# A nanobody against a YlxR domain-containing protein

The target is a YlxR domain-containing protein from the Terrabacteria group.

Target sequence: MGIRTCVACRQEAGKGTLVRVVRDPSGRAAIDPGGHARGRGAYLHRDPSCIEIARKKKALERALKAVVSPEVWVQLGV

Starting nanobody, numbered sequentially along the chain: EVQLVESGGGLVQPGGSLRLSCTASGMIFIDSVVGWYRQAPGNQRELAATINTRGRIYYADSVKGRFTISRDKNTVYLQMNSLKPEDTAVYYCHLIDLRGDGPARFYWGQGTQVTVSS

Here is the predicted structure of the unmutated complex.
Amino acid sequence: MGIRTCVACRQEAGKGTLVRVVRDPSGRAAIDPGGHARGRGAYLHRDPSCIEIARKKKALERALKAVVSPEVWVQLGV
Amino acid sequence: EVQLVESGGGLVQPGGSLRLSCTASGMIFIDSVVGWYRQAPGNQRELAATINTRGRIYYADSVKGRFTISRDKNTVYLQMNSLKPEDTAVYYCHLIDLRGDGPARFYWGQGTQVTVSS
């Protein structure tokens, strides 16, 4: 069982209910569809409210110390 | 189970056009984030274009102005104009399903070859 914390709302949830984003080797954020990419991940609820909070507050940039390009937000549905 | 089937690839001369299509079984694209990745020999797979459930679109800088993504109920399209040799790659349809309580579901097609050569 895996429990992770959403970087936007700071609530715990099972990993299966969150989407994982990782920093790739180039220093850019990428969605990790299988949860198998190596490295530090950040987790978000799939709810648009959490995604918008993360975007506006730069939660992924801080958590991953990575550049988050616009395509990531489009892929997350906002 | 969702299956994605690409079509429309082929060989064209520089400056030519191709229209790629991708159809899904078992899912309606309007409710999902869909798009096109491509992979040239020796390179990593890269996102070329994507469209989300709100209609927001992303294009890679290398294709912006030349490629147009669109979709209808169960088909996503990539209109590729002014093709260059650098566009030669296998193009993969992809779908991200973030709905529901289960794991995020990411689906890939088998790919269709696009070759731009004189």

Every structure and every effect on binding described here is predicted by computation, not measured.

## The binder's CDR2 and CDR3 loops

The first design changes R to F at position 56 and Y to W at 58 in CDR2, and R to F at 99 in CDR3. It is far less likely to bind, by the model. In the parent, R56 hydrogen-bonds to the backbone of target V78, Y58 rests on target E71, and R99 grazes target R46. Phenylalanine cannot supply that hydrogen bond, but with no reliable pose for the variant, the cause stays uncertain.

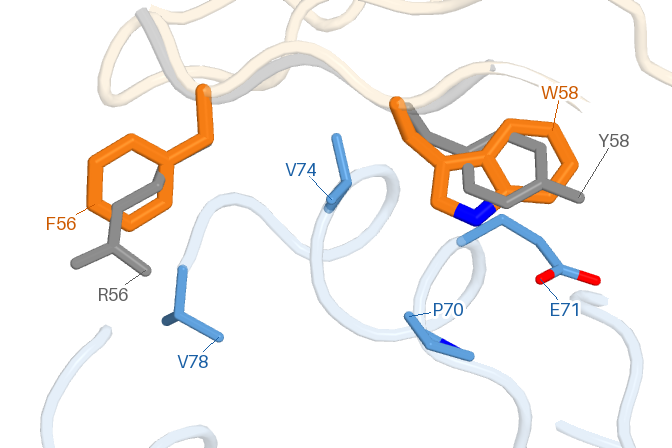
Y58W and R56F overlaid on the parent's pose near target P70, E71, V74 and V78, with old side chains gray, new ones orange and target residues blue. Throughout, dashed lines are the polar contacts of just the one model drawn; a bond that most other predictions lack is treated as absent in the text.

Next come T to L at position 53 and Y to N at 58 in CDR2, with F to L at 106 in CDR3. These are expected to hurt. T53 has no steady contact, but the other substitutions remove rings that lie against target E71, I31 and P33. Lost packing may matter, though the model cannot place this variant with confidence.

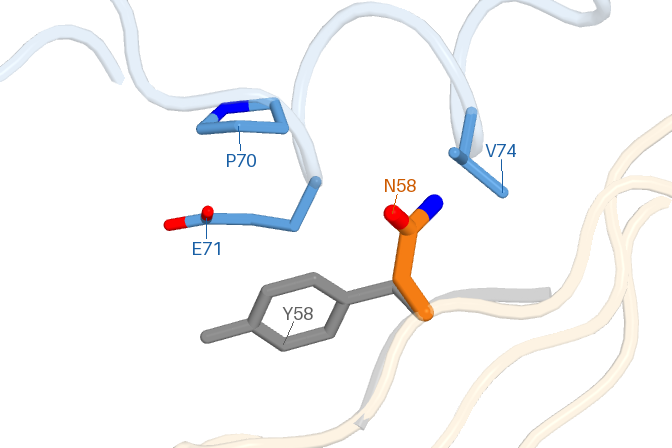
Y58N overlaid on the parent's pose beside target P70, E71 and V74.

Combining N to D at position 52 in CDR2 with L to Y at 98 and G to H at 102 in CDR3 is predicted to be very harmful. The parent's N52 hydrogen-bonds to the backbone of target V74 and V78, L98 touches target L76, and the G102 backbone bonds to target R46. No dependable pose remains, perhaps partly because aspartate lacks asparagine's hydrogen-bond donor.

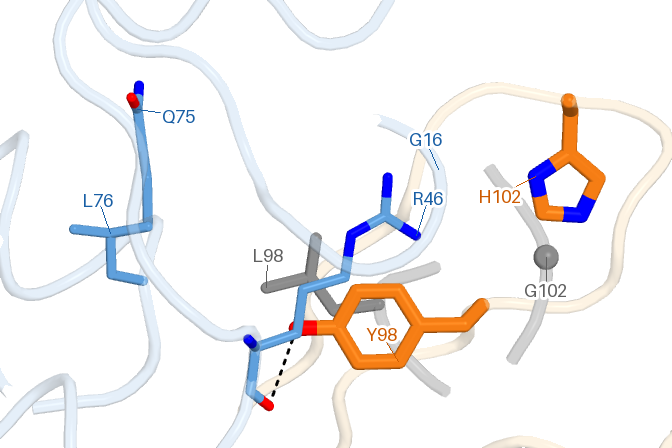
L98Y and G102H with target G16, R46, Q75 and L76.

Within CDR3, G to D at position 100, G to P at 102 and F to L at 106 give a design far inferior by the score. Its placement is uncertain. Both glycines lie by target R46 in the parent, and replacing them may restrict the backbone shapes that reach it.

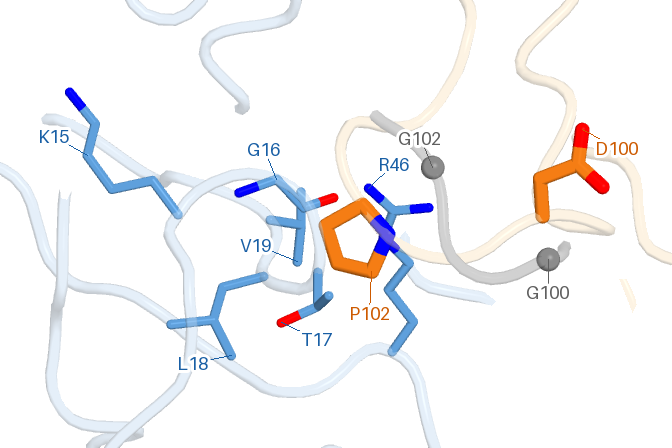
G102P and G100D overlaid on the parent's pose near target G16, V19 and R46.

## The patches around target P33 and V74

With D to L at position 31 in CDR1 and F to Q at 106 in CDR3, the design is far more likely to bind, by the model, and becomes the parent. Binder position 31 has no steady contact before or after. Q106 keeps the contact with target P33 but gives up I31, while binder I96 gains both and L98 reaches target V19. Removing the ring may let these aliphatic neighbors settle in, though neither substitution is tested alone.

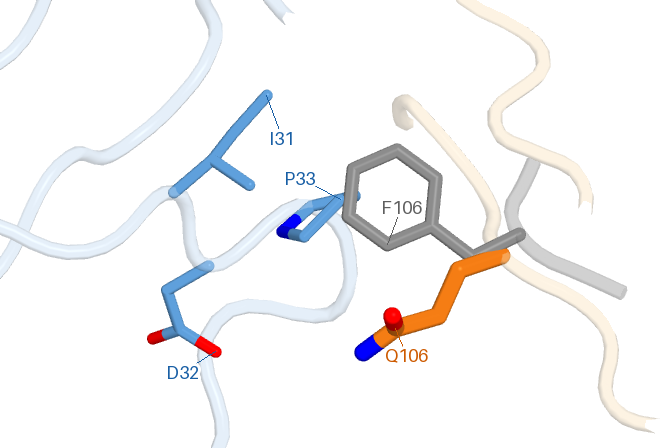
F106Q beside target I31, D32 and P33.

Y to W at position 58 in CDR2, paired with I to T at 96 in CDR3, is expected to hurt badly. W58 adds target P70 to its contacts with E71 and V74. The smaller, polar T96 keeps target P33 but loses I31 and Q75, which may outweigh that addition.

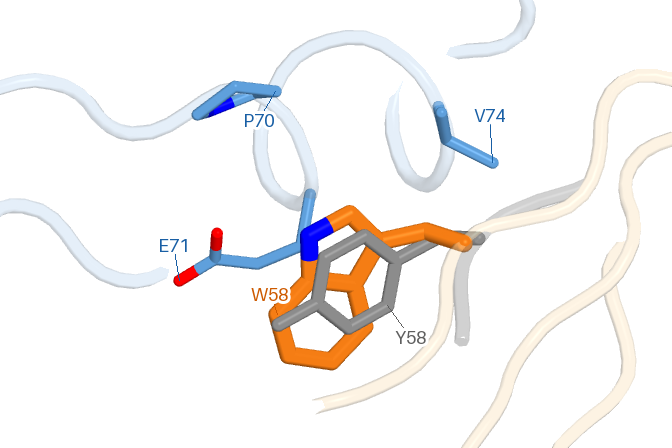
Y58W beside target P70, E71 and V74.

The next design takes S to V at position 32 and V to A at 34 in CDR1, plus Y to F at 58 in CDR2. It is superior by the score, and all three are carried forward. Neither CDR1 position contacts the target steadily. F58 covers P70, E71 and V74 on the target's helical surface, while binder L98 loses target R46. A ring without a hydroxyl may suit this patch, but indirect CDR1 effects are also possible.

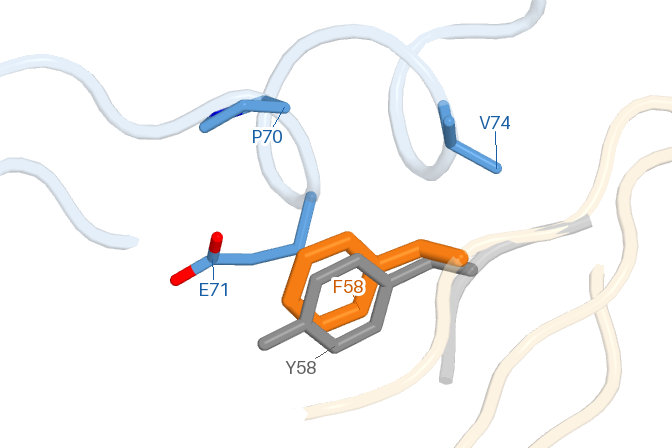
Y58F beside target P70, E71 and V74.

F to V at position 29 in CDR1, with I to L at 96 and A to V at 104 in CDR3, is predicted to be helpful, giving a new parent. Binder position 29 still has no steady contact. L96 retains only target P33, releasing I31 and Q75, whereas V104 adds target V19 to its P33 contact. Valine's extra methyl groups plausibly fill nonpolar space there.

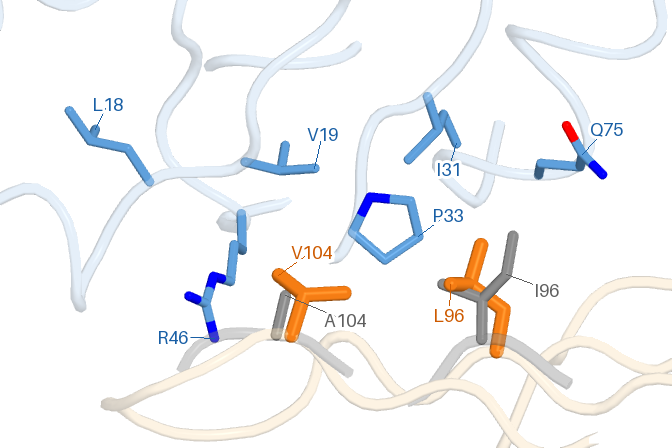
A104V and I96L among target V19, I31, P33 and Q75.

## The target's C terminus and R46

Changing N to G at position 52 and R to N at 54 in CDR2, along with V to G at 104 in CDR3, makes the design much less likely to bind, by the model. Both N52 hydrogen bonds disappear, as does V104's packing on target V19 and P33, and L98 leaves target L76. New bonds from N54 and G104 to the backbone of target G77 and G34, respectively, apparently cannot compensate.

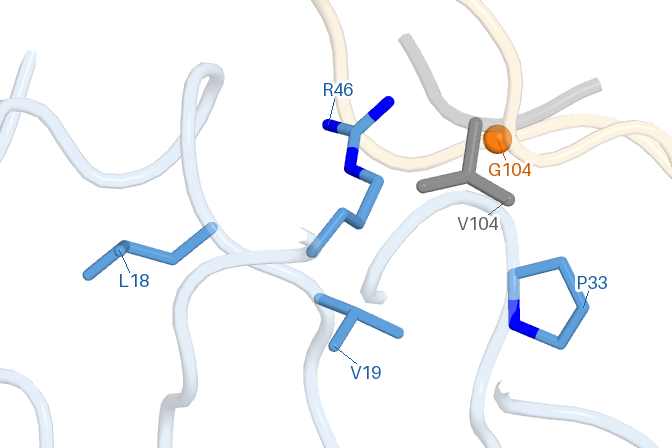
V104G near target L18, V19, P33 and R46.

F to L at position 58 in CDR2 and G to E at both 100 and 102 in CDR3 are predicted to be harmful together. L58 keeps the ring's partners, but binder T50 loses target V74. E100 loses its backbone bond to target R46, and E102 keeps that bond but loses one to target G16. Backbone fit may matter more here than offering the arginine an opposite charge.

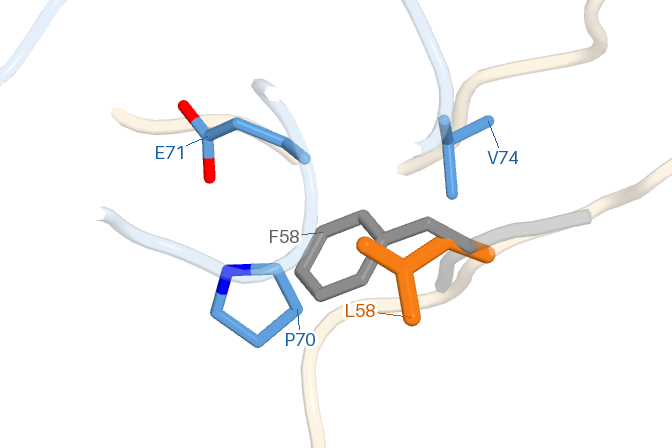
F58L beside target P70, E71 and V74.

A design with R to P at position 56 in CDR2 and P to E at 103 in CDR3 is markedly inferior by the score. P56 presses on target V74, G77 and V78, closer than the parent's arginine, while position 103 still only brushes target R46. However, binder N52 loses its packing on V74 and its bond to V78, suggesting that proline disturbs its neighbor.

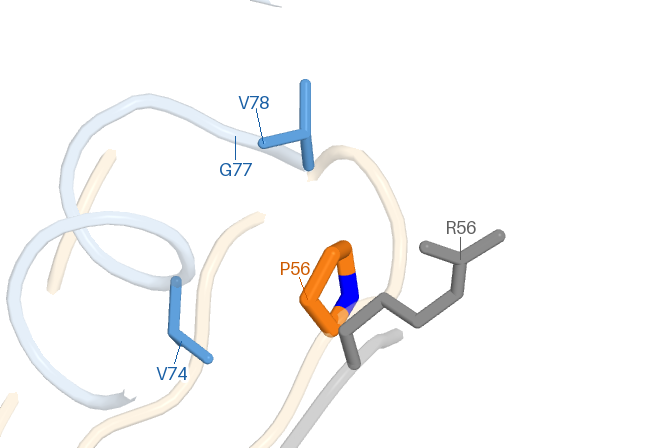
R56P beside target V74, G77 and V78.

R to S at position 54 in CDR2, with L to I at 98 and R to T at 99 in CDR3, is expected to hurt. The arginines' faint contacts vanish. I98 keeps target V19 but trades L76 for packing and a backbone bond with R46. Binder N52 also loses its contact with target G77 and its bond to V78, and either disturbance could contribute.

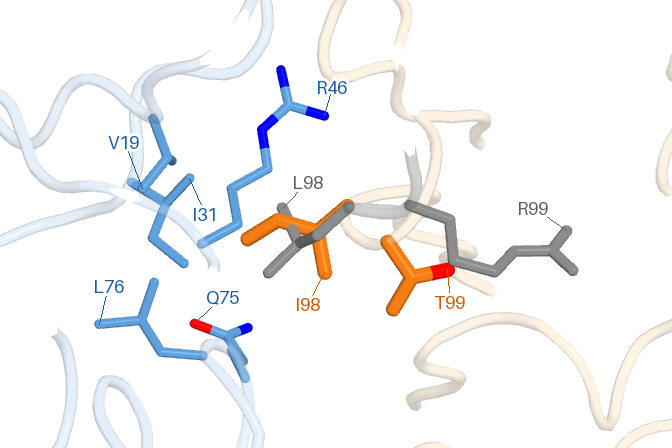
L98I and R99T near target V19, R46 and L76.

## Binder positions 96 and 52

T to V at position 50 and R to A at 56 in CDR2, plus L to H at 96 in CDR3, are predicted to be harmless but no better, so the parent stays. V50 adds target Q75 as binder V33 loses it, and position 56 remains marginal. H96 exchanges target P33 for I31 and Q75, hydrogen-bonding to the latter's backbone. Gains and losses seem to balance.

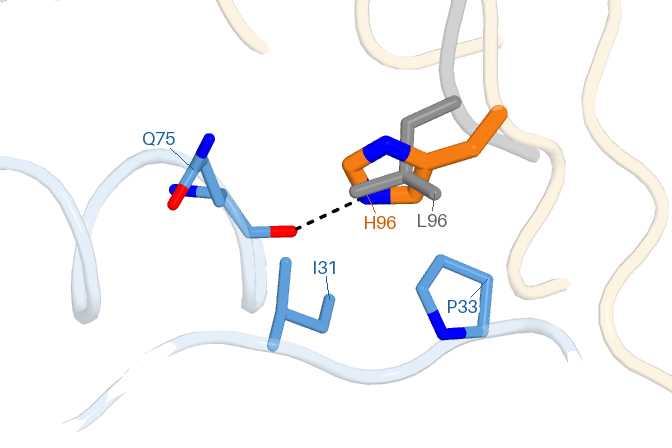
L96H among target I31, P33 and Q75.

Three CDR3 substitutions, L to F at position 96, G to N at 100 and V to T at 104, are expected to hurt greatly. Yet F96 adds target I31, N100 keeps the backbone bond to target R46, and T104 adds R46 packing and a bond to the backbone of target P33. The contacts do not explain this result.

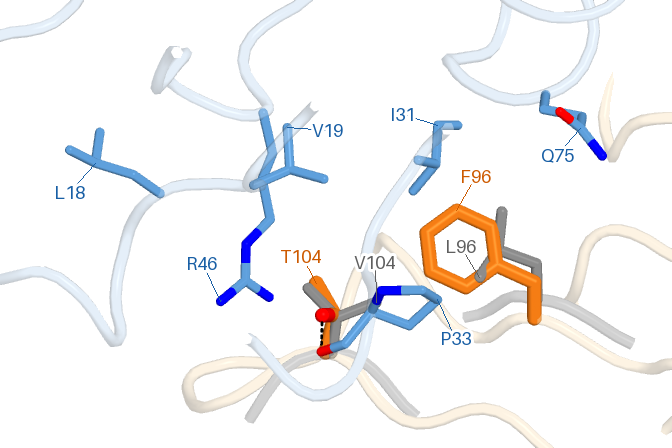
V104T and L96F among target V19, I31, P33 and R46.

N to Y at position 52 in CDR2, with G to E at 102 in CDR3, is far inferior by the score. No convincing pose emerges. An earlier design keeps a pose with E102, so suspicion falls on the bulky tyrosine, which replaces the amide bonded to target V74 and V78.

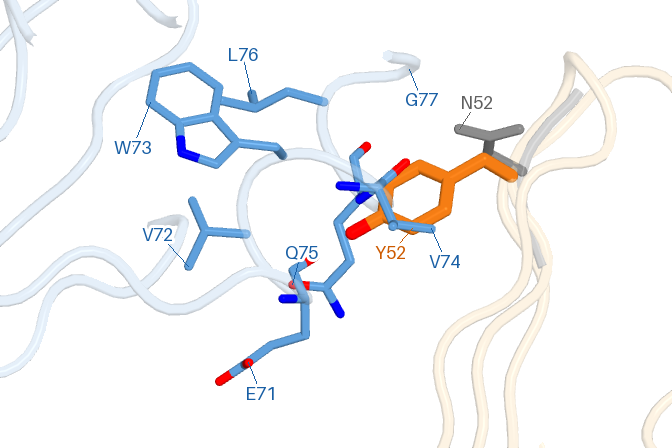
N52Y overlaid on the parent's pose near target V74, Q75 and G77.

N to Y at position 52, now alongside L to S at 96 and L to I at 98 in CDR3, is predicted to be severely harmful. Again the model finds no trustworthy placement. Beyond removing the CDR2 amide, this design alters the leucines that meet target P33, V19 and L76, so blame cannot be divided.

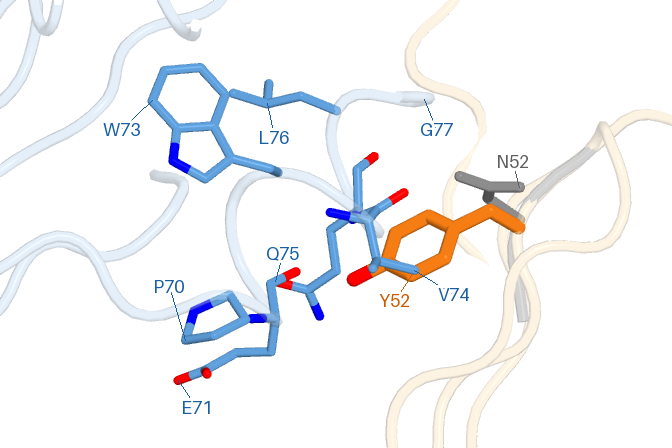
N52Y overlaid on the parent's pose near target P70, V74 and G77.

## The whole interface

The best design carries V29, L31, V32, A34, F58, L96, V104 and Q106. By the model, it is far more likely to bind than the starting nanobody, and its interface is predicted with confidence.

Final sequence: EVQLVESGGGLVQPGGSLRLSCTASGMIVILVVAGWYRQAPGNQRELAATINTRGRIFYADSVKGRFTISRDKNTVYLQMNSLKPEDTAVYYCHLLDLRGDGPVRQYWGQGTQVTVSS

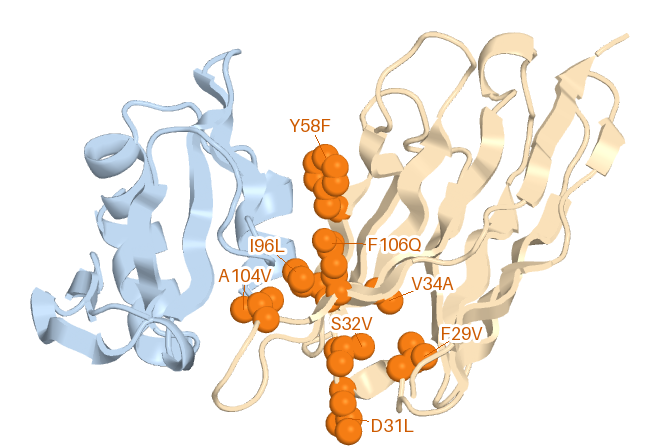
The final complex, with the target pale blue, the binder pale orange and side chains that differ from the start as orange spheres.

Along the target's C-terminal stretch, the predictions favor a compact amide at binder position 52, bonded to the backbone of target V74 and V78, and phenylalanine at 58 over target P70, E71 and V74. Binder V33 and Y37 meet target Q75, while L47 and T50 rest on target E71 and V74, respectively.

In CDR3, they favor aliphatic L96, L98 and V104 across target V19, P33 and L76, although histidine at 96 is tolerated in one combination. They also favor glutamine at 106, and glycines at 100 and 102 whose backbones bond to target R46.

Since substitutions always come in groups, each preference is an inference. The predictions argue against replacing N52 or those glycines, and against tryptophan at 58, proline at 56 or small polar residues at 96. Extra contacts alone do not ensure better predicted binding.